A nanobody against an adenosylcobalamin biosynthesis protein

The target is a bifunctional adenosylcobalamin biosynthesis protein from Alphaproteobacteria, possibly just one domain of it. The binder is a nanobody, numbered sequentially along its chain. All structures and binding effects here are computed, and none is measured.

Target sequence: MAHRLVIGGAASGKSAFAESLVTGTPRVYIATAEARDSEMEAKRDKHRADRGPSWETIEASLDVASALPGLPERAGVLLDCATMWLSNHLFAESDLEAETTRLLDALRACPAMVTVVTNEVGHGIVPADALTRRFREAQGRLNIALAAQAGSVVLVTAGLPLWIKGAP

Starting nanobody: EVQLVESGGGLVQPGGSLRLSCAASDYGFDDYIMGWYRQAPGKGREFVAAILSADMPRYADSVKGRFTISRDNSKNTVYLQMNSLRAEDTAVYYCAARLISQSRYRYWGQGTQVTVSS

In silico complex, binder last:
């Protein structure tokens, strides 16, 4: 099934918007963020609390592809987020191209509708740090691949959706 | 070829602090993801921390909240501030470097011993 892609910047409202798109029974939240420090822990805990008990949460910082098979066709899935997933694989010393292919194949084969959240790149000031610039390029390539395979793509800016591929 | 030299290890009491440094000899330092690994006797190397940029550090669960990784590209140096040390932190600590295009760390220091006596 073709997935849905939600793109936005930091504090854009993209996660809240993506959650609002997810319907189905059960609703499954795939969390890719791990608590790396106390600030990230607090953000993760707040997001989980805000979602409430009607969501099933799967923590899959690396192996999202293994979490998708076997989900019921009527399930709605939120993958939050592909940006953090890529970062996790970078730091885990994974082959990023191989892992991207595996993720895309799993998304294509998934029987449930998956809504994927990712960060927009290319807005704002180009980072001075060379290594940060190279990571942004890898992020951009991932977003291109996710968008090409997606059935719909929405950009969320200032809390408002702009559909750039597919309908509302 | 990158040469990496760790320093700052030593003997410390539980609850104490140490700051490790890793100096790199390569002028291309700011192209490398820098990491710290440790190896206790009879165990394999274990991930401790890594840093891409000041906004992108990573930590093993066992050290979160106690250790801080940082880098100074002007000095070709990566640091590991270790606070609230425990006996289980006793190990040889290794600095490592890799390019973003590499899936594995290719360059390693000789290591510096950290001993937390209880």
């Amino acid at each position: 099934m073709a997935h849905r892609l939600v793109i936005g910047g930091a504090a854009s409202g993209k996660s809240a918007f993506a959650e609002s798109l997810v319907t189905g029974t059960p609703r499954v939240y795939i969390a890719t963020a791990e608590a790396r420090d106390s600030e990230m822990e607090a953000k993760r805990d707040k997001h989980r609390a805000d979602r409430g008990p009607s969501w099933e949460t799967i923590e899959a910082s690396l192996d999202v592809a293994s979490a998708l098979p076997g989900l019921p066709e009527r399930a709605g899935v939120l993958l939050d987020c592909a940006t953090m997933w890529l970062s996790n694989h970078l730091f885990a010393e994974s082959d990023l191209e191989a892992e991207t292919t595996r993720l895309l194949d799993a998304l294509r084969a998934c029987p449930a509708m998956v809504t994927v959240v990712t960060n927009e790149v290319g807005h704002g000031i180009v980072p001075a740090d060379a290594l940060t610039r190279r990571f942004r390029e890898a992020q951009g390539r991932l977003n291109i691949a996710l968008a090409a395979q997606a059935g719909s793509v929405v950009l969320v800016t200032a809390g408002l959706p702009l559909w750039i591929k597919g309908a509302p | 070829e990158v040469q990496l030299v760790e320093s700052g290890g030593g003997l410390v009491q539980p609850g104490g602090s140490l700051r490790l440094s890793c100096a790199a000899s390569d002028y291309g330092f700011d192209d490398y993801i820098m990491g710290w690994y440790r190896q206790a006797p009879g165990k394999g190397r274990e991930f401790v921390a890594a840093i891409l940029s000041a906004d992108m550090p990573r930590y093993a669960d066992s050290v979160k909240g106690r250790f801080t990784i940082s880098r100074d590209n002007s000095k070709n140096t990566v640091y590991l501030q270790m606070n609230s040390l425990r006996a289980e932190d006793t190990a040889v600590y290794y600095c490592a470097a890799r390019l973003i295009s590499q899936s594995r760390y290719r360059y390693w220091g000789q290591g510096t011993q950290v001993t937390v006596s209880s």

The site on the target includes helical residues S87, N88, L90 and F91, a second helical stretch from A130 to A138, and loops around R36 and E93. The nanobody faces it with all three CDR loops and part of its framework. Each mutant is compared with the baseline, the best design so far, initially the starting nanobody.

1. What is the expected binding outcome of D31E, S53N and S103V together? Result: Probably unchanged binding, so the baseline stays. In CDR1, E31 keeps the salt bridge to target R134 and adds packing against target A130. In CDR2, N53 hydrogen-bonds to target T132, which serine only grazed. In CDR3, S103 brushes target E93, S94 and D95, whereas valine brushes only E93. Gains and losses may cancel, or each may be small.

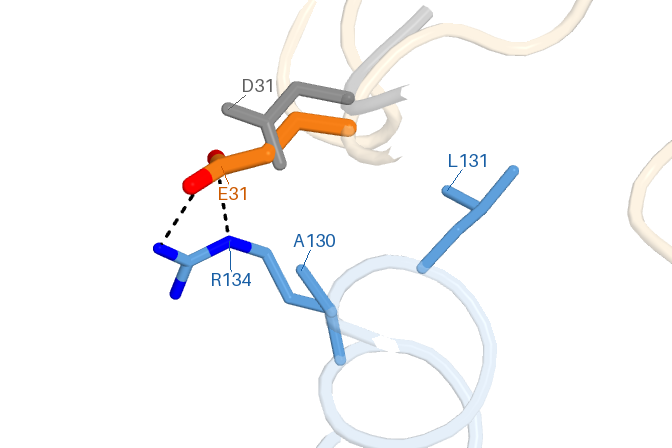
D31E beside target A130, L131 and R134, with the old side chain gray, the new one orange and target residues blue. Throughout, dashed lines are the polar contacts of just the one model drawn; the text follows the consensus of the predictions, so the two can differ.

2. How would affinity compare if the baseline carried M56L, R58H and S103T? Result: Much lower predicted affinity. In the baseline's CDR2, M56 lies against target F91 and F135, while R58 hydrogen-bonds to target S87 and rests against F91 and R36. The mutant has no reliable pose. Shorter side chains may fail to span this surface, but the three mutations cannot be judged separately.

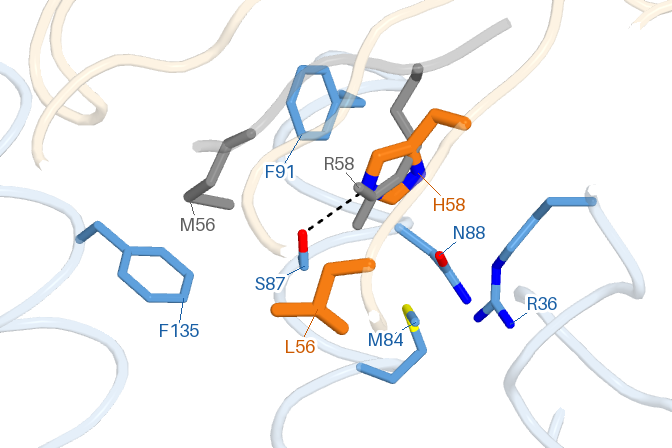
R58H and M56L with target R36, S87, N88, F91 and F135.

3. How do D31E, M56V and R58N rate as a modification? Result: Very harmful to binding, most likely. The model cannot place this mutant with confidence, so the fate of the bridge to target R134 is unknown. Valine and asparagine are shorter than the residues they replace and may lose their hold around target F91. Both mutants that alter binder positions 56 and 58 together fare badly, which casts suspicion on that pair.

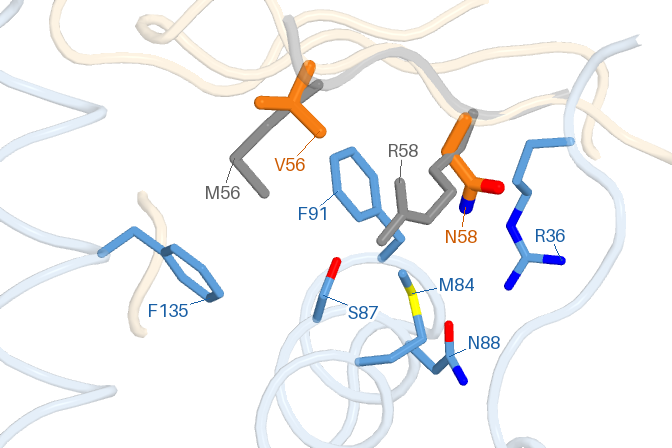
R58N and M56V on the baseline pose, near target R36, S87, F91 and F135.

4. Is S103T alone positive, negative or null for affinity? Result: Negative, most likely. The binder's serine only skims the target loop from E93 to D95, and threonine adds just a methyl group, yet the pose becomes uncertain. Such faint contacts do not explain the loss.

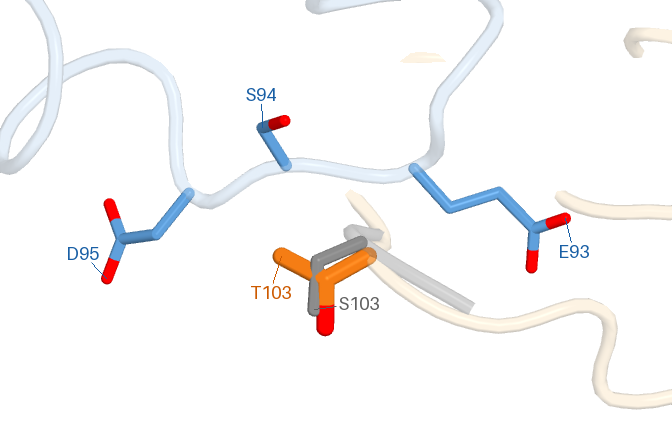
S103T on the baseline pose, beside target E93, S94 and D95.

5. What should we expect from Y105W? Result: Probably greatly diminished binding. In CDR3, Y105 rests against target E93, and with tryptophan no dependable pose emerges. The larger double ring may fit poorly here, or the tyrosine hydroxyl may matter beside this polar loop.

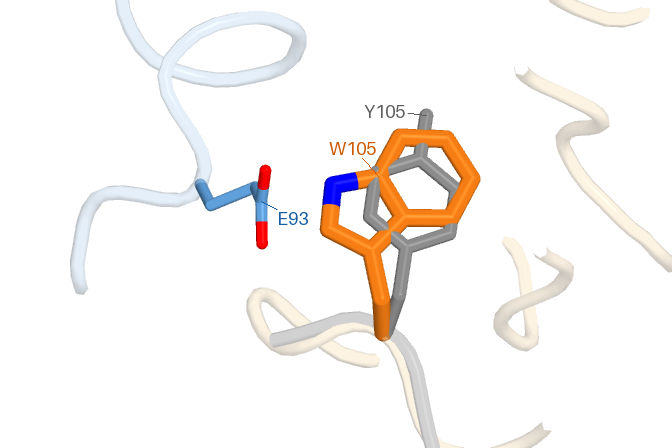
Y105W on the baseline pose, next to target E93.

6. How would a version differing only by D30N and D31S compare? Result: Far lower affinity than the baseline is predicted. Binder D30 barely reaches target L131, while D31 pairs with target R134. The mutant loses both negative charges and has no convincing pose. Losing the salt bridge is the more obvious explanation, although neither mutation is isolated.

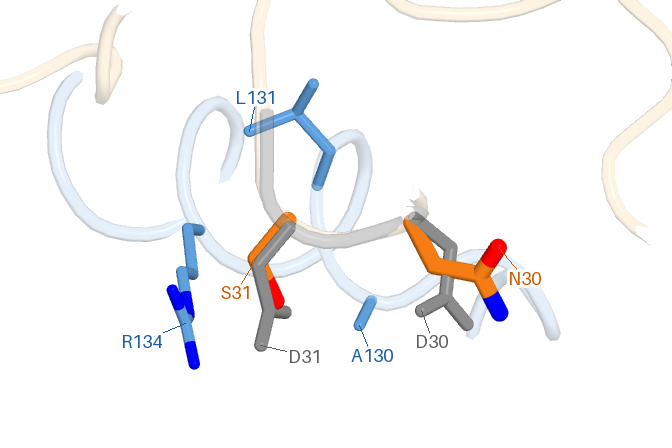
D31S and D30N on the baseline pose, near target A130, L131 and R134.

7. How does D31E rate on its own? Result: Beneficial, most likely, and this mutant becomes the baseline. Both acids form a salt bridge with target R134, so the contacts alone do not explain the gain. Glutamate's extra methylene may let it meet the arginine more comfortably. In mutant 1, the accompanying mutations apparently masked this benefit.

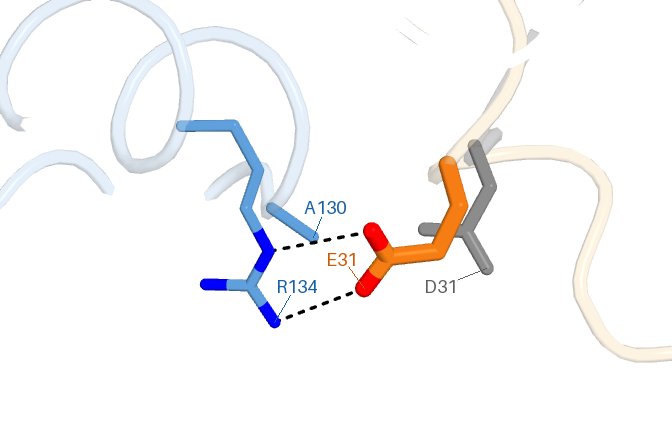
D31E with target A130 and R134.

8. Are S53N, I100F and S103T together positive, negative or null? Result: Positive for affinity, most likely, and all three join E31 in the baseline. In CDR3, I100 contacts target L90, R134 and F135; phenylalanine keeps these and also reaches L96, L131 and A138. N53 gains a hydrogen bond to target T132, and T103 settles against target D95. A broad ring plausibly fills the largely hydrophobic patch better, but no single mutation can take the credit. S103T, unfavorable alone, is either helped by its new context or outweighed.

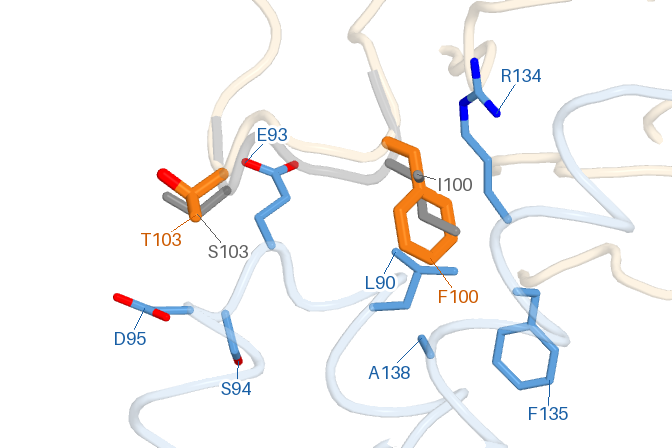
I100F and S103T among target L90, E93, D95, R134, F135 and A138.

9. What binding outcome is expected from E31V, I51H and M56V? Result: Probably a steep decline, with no trustworthy pose. Valine at binder position 31 cannot form a salt bridge with target R134, and at 56 it has less reach toward target F91 and F135. I51, in CDR2, hardly meets F91, though a histidine there could disturb the nanobody's own packing. Any of the three may contribute.

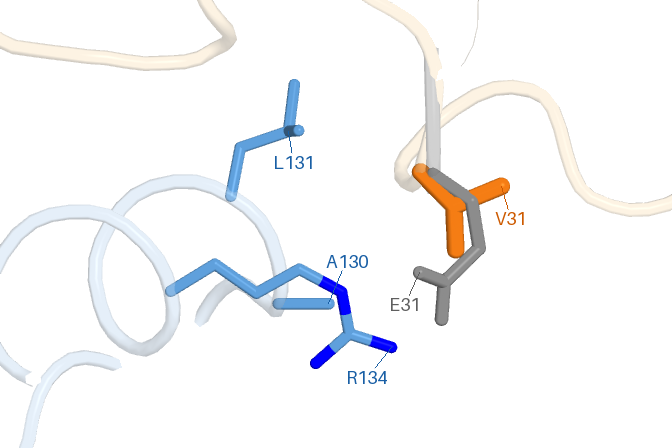
E31V on the baseline pose, near target A130, L131 and R134.

10. If only G28N is introduced, how does affinity compare? Result: Comparable predicted affinity, and the baseline keeps its glycine. Neither residue at this CDR1 position makes lasting contact with the target, which presumably explains why an added side chain matters so little.

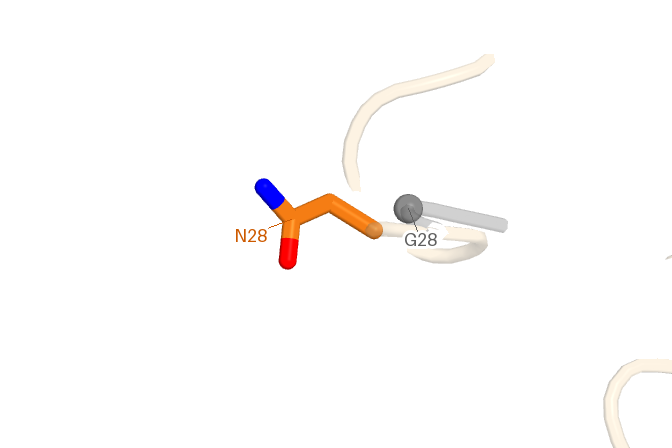
G28N, with no target residue near enough to be drawn.

11. How do R58H and Y105N rate together? Result: Harmful to binding, most likely. H58 still lies against target F91 but loses arginine's hydrogen bond to target S87. N105 trades tyrosine's packing on target E93 for a hydrogen bond, and binder R98 gains a salt bridge to that glutamate. The new polar contacts apparently fail to repay the losses, though we cannot say which mutation costs more.

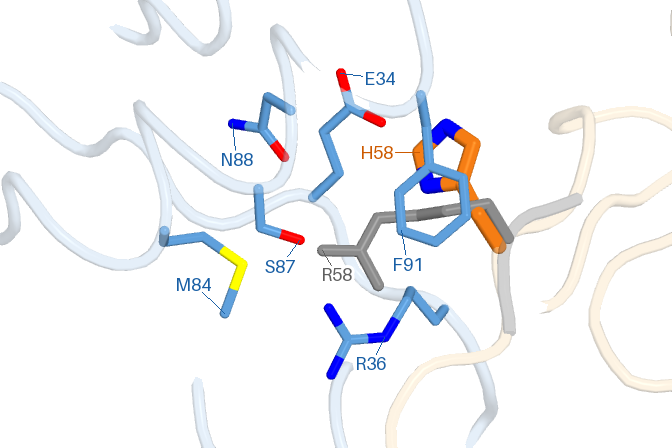
R58H with target R36, S87, N88 and F91.

12. Is the pair R98P and Y105H positive, negative or null? Result: Strongly negative for affinity, most likely. In the baseline's CDR3, R98 hydrogen-bonds to the backbone of target L90, and both R98 and Y105 lean on target E93. The mutant cannot be placed reliably. Proline has no hydrogen-bond donor and may reshape the loop, while histidine offers a smaller ring, so either could be responsible.

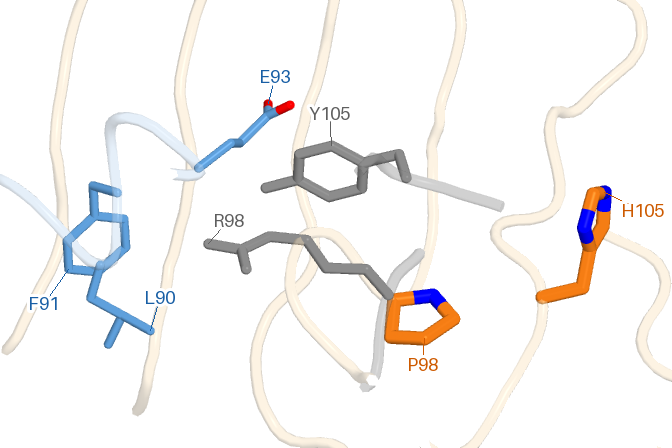
R98P and Y105H on the baseline pose, near target L90, F91 and E93.

13. What is the expected effect of R58Y? Result: Probably much weaker binding, with no well-defined pose. A tyrosine might seem a natural partner for target F91, but arginine lies against that ring while also hydrogen-bonding to target S87. This single mutation suggests that a long, flexible donor suits the spot better than a rigid ring, even with the positively charged target R36 nearby.

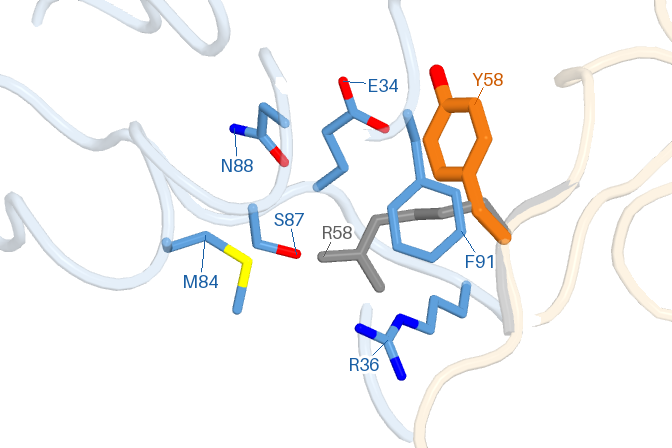
R58Y on the baseline pose, near target R36, S87, N88 and F91.

14. How would the binder compare with F100R as its only change? Result: Far lower predicted affinity. F100 nestles among target L90, L96, L131, F135 and A138 and against R134, whereas the arginine mutant has no settled pose. A positive charge is probably costly among these nonpolar side chains, especially beside another arginine.

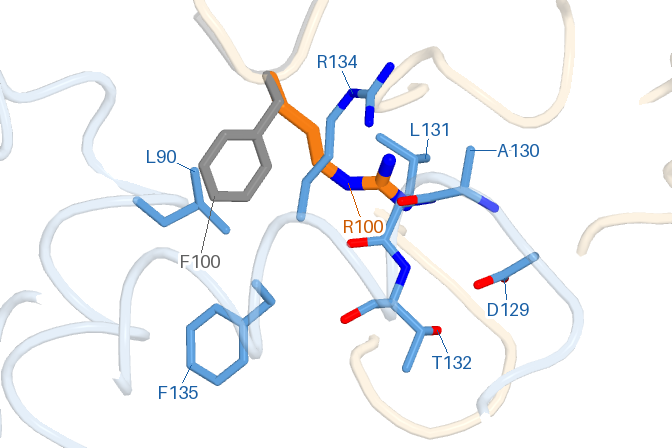
F100R on the baseline pose, near target L90, L131, R134 and F135.

15. How does F100T rate as a modification? Result: Severely harmful to binding, most likely, and the pose is again uncertain. Threonine is uncharged but small and polar, and it probably leaves much of the patch around target L90 and F135 uncovered. Together with the isoleucine and arginine versions, this suggests that the position needs both bulk and hydrophobicity.

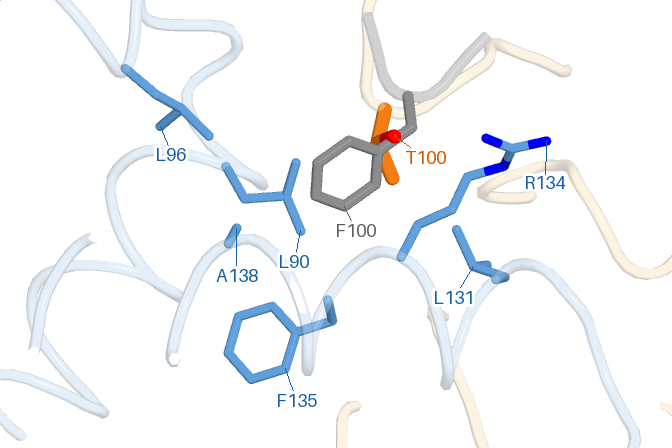
F100T with target L90, L96, L131, R134, F135 and A138.

16. Is L52N positive, negative or null for affinity? Result: Strongly negative, most likely. In CDR2, L52 presses against target L131. The mutant binds in a different modelled pose, with N52 against target F91 instead. An amide is close to leucine in size, so the lost hydrophobic contact is the likelier cause.

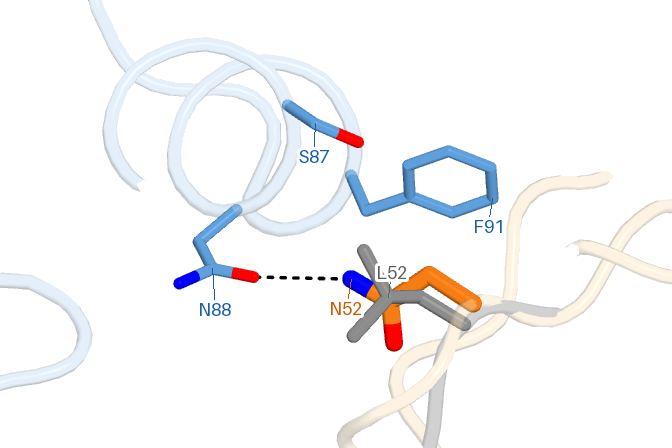
L52N with the baseline superposed on the mutant, near target S87, N88 and F91.

17. What should we expect from D30G with P57A? Result: Probably improved binding, and both mutations enter the baseline. Binder D30 grazes target A130 and L131, and glycine also grazes D129. In CDR2, A57 lightly touches target R36 and F91, where proline had no stable contact. Binder K64 gains packing on target A35, while R98 loses its packing on target E93. These small shifts do not clearly explain the gain; freer loops or one less acid near target D129 might contribute.

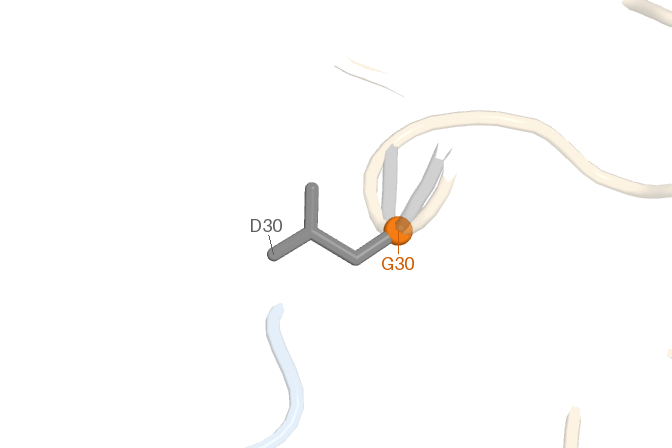
D30G, with no target residue within drawing range.

18. How would affinity compare with L52R as the only difference? Result: Much lower than the baseline's, by prediction. Leucine contacts target L131, while the arginine mutant yields no credible pose. A long, charged side chain fares badly, as the small amide did, which suggests that this spot needs a nonpolar partner.

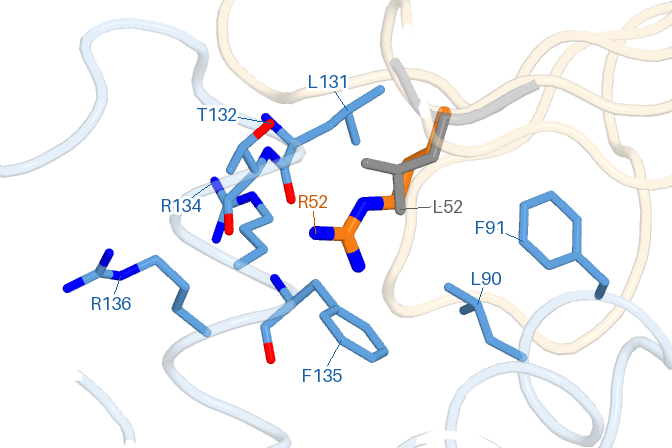
L52R on the baseline pose, near target L90, F91, L131, T132 and F135.

The best design overall is mutant 17, carrying D30G, D31E, S53N, P57A, I100F and S103T. It is predicted to bind far better than the starting nanobody, with a confidently modelled interface.

Final nanobody: EVQLVESGGGLVQPGGSLRLSCAASDYGFGEYIMGWYRQAPGKGREFVAAILNADMARYADSVKGRFTISRDNSKNTVYLQMNSLRAEDTAVYYCAARLFSQTRYRYWGQGTQVTVSS

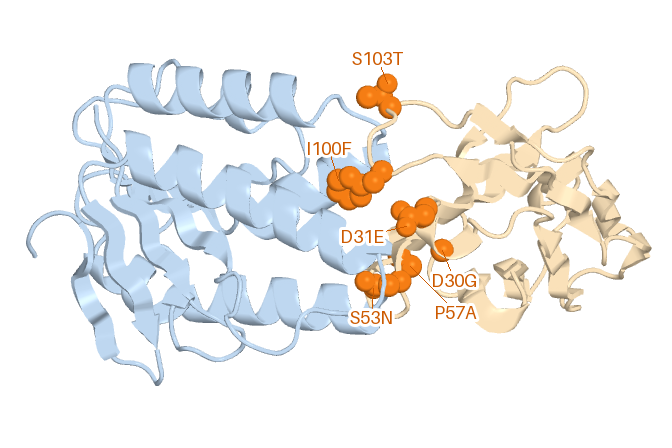
The final complex, with the target pale blue, the binder pale orange and side chains that differ from the start as orange spheres.

What, then, does this target want? The predictions favor hydrophobic cover for target L90, F91, L131 and F135. The clearest needs are a large nonpolar side chain at binder position 100, phenylalanine in the best design, and leucine at 52. Binder I33, A50 and M56 complete this cover, although the first two are untested and M56 is never changed alone.

Around that center, the predictions favor glutamate at binder position 31 for target R134, arginine at 58 for target S87, N88 and F91, and tyrosine at 105 against target E93. Binder Y37, N53, K64 and R98 add hydrogen bonds whose individual worth is unknown, and G30, A57 and T103 have support only in combination. The changes they disfavor are polar or charged residues at binder positions 52 and 100, tyrosine at 58 and tryptophan at 105. Every mutant that removes the acid at 31 or shortens residue 56 or 58 also fares poorly, though always alongside other mutations.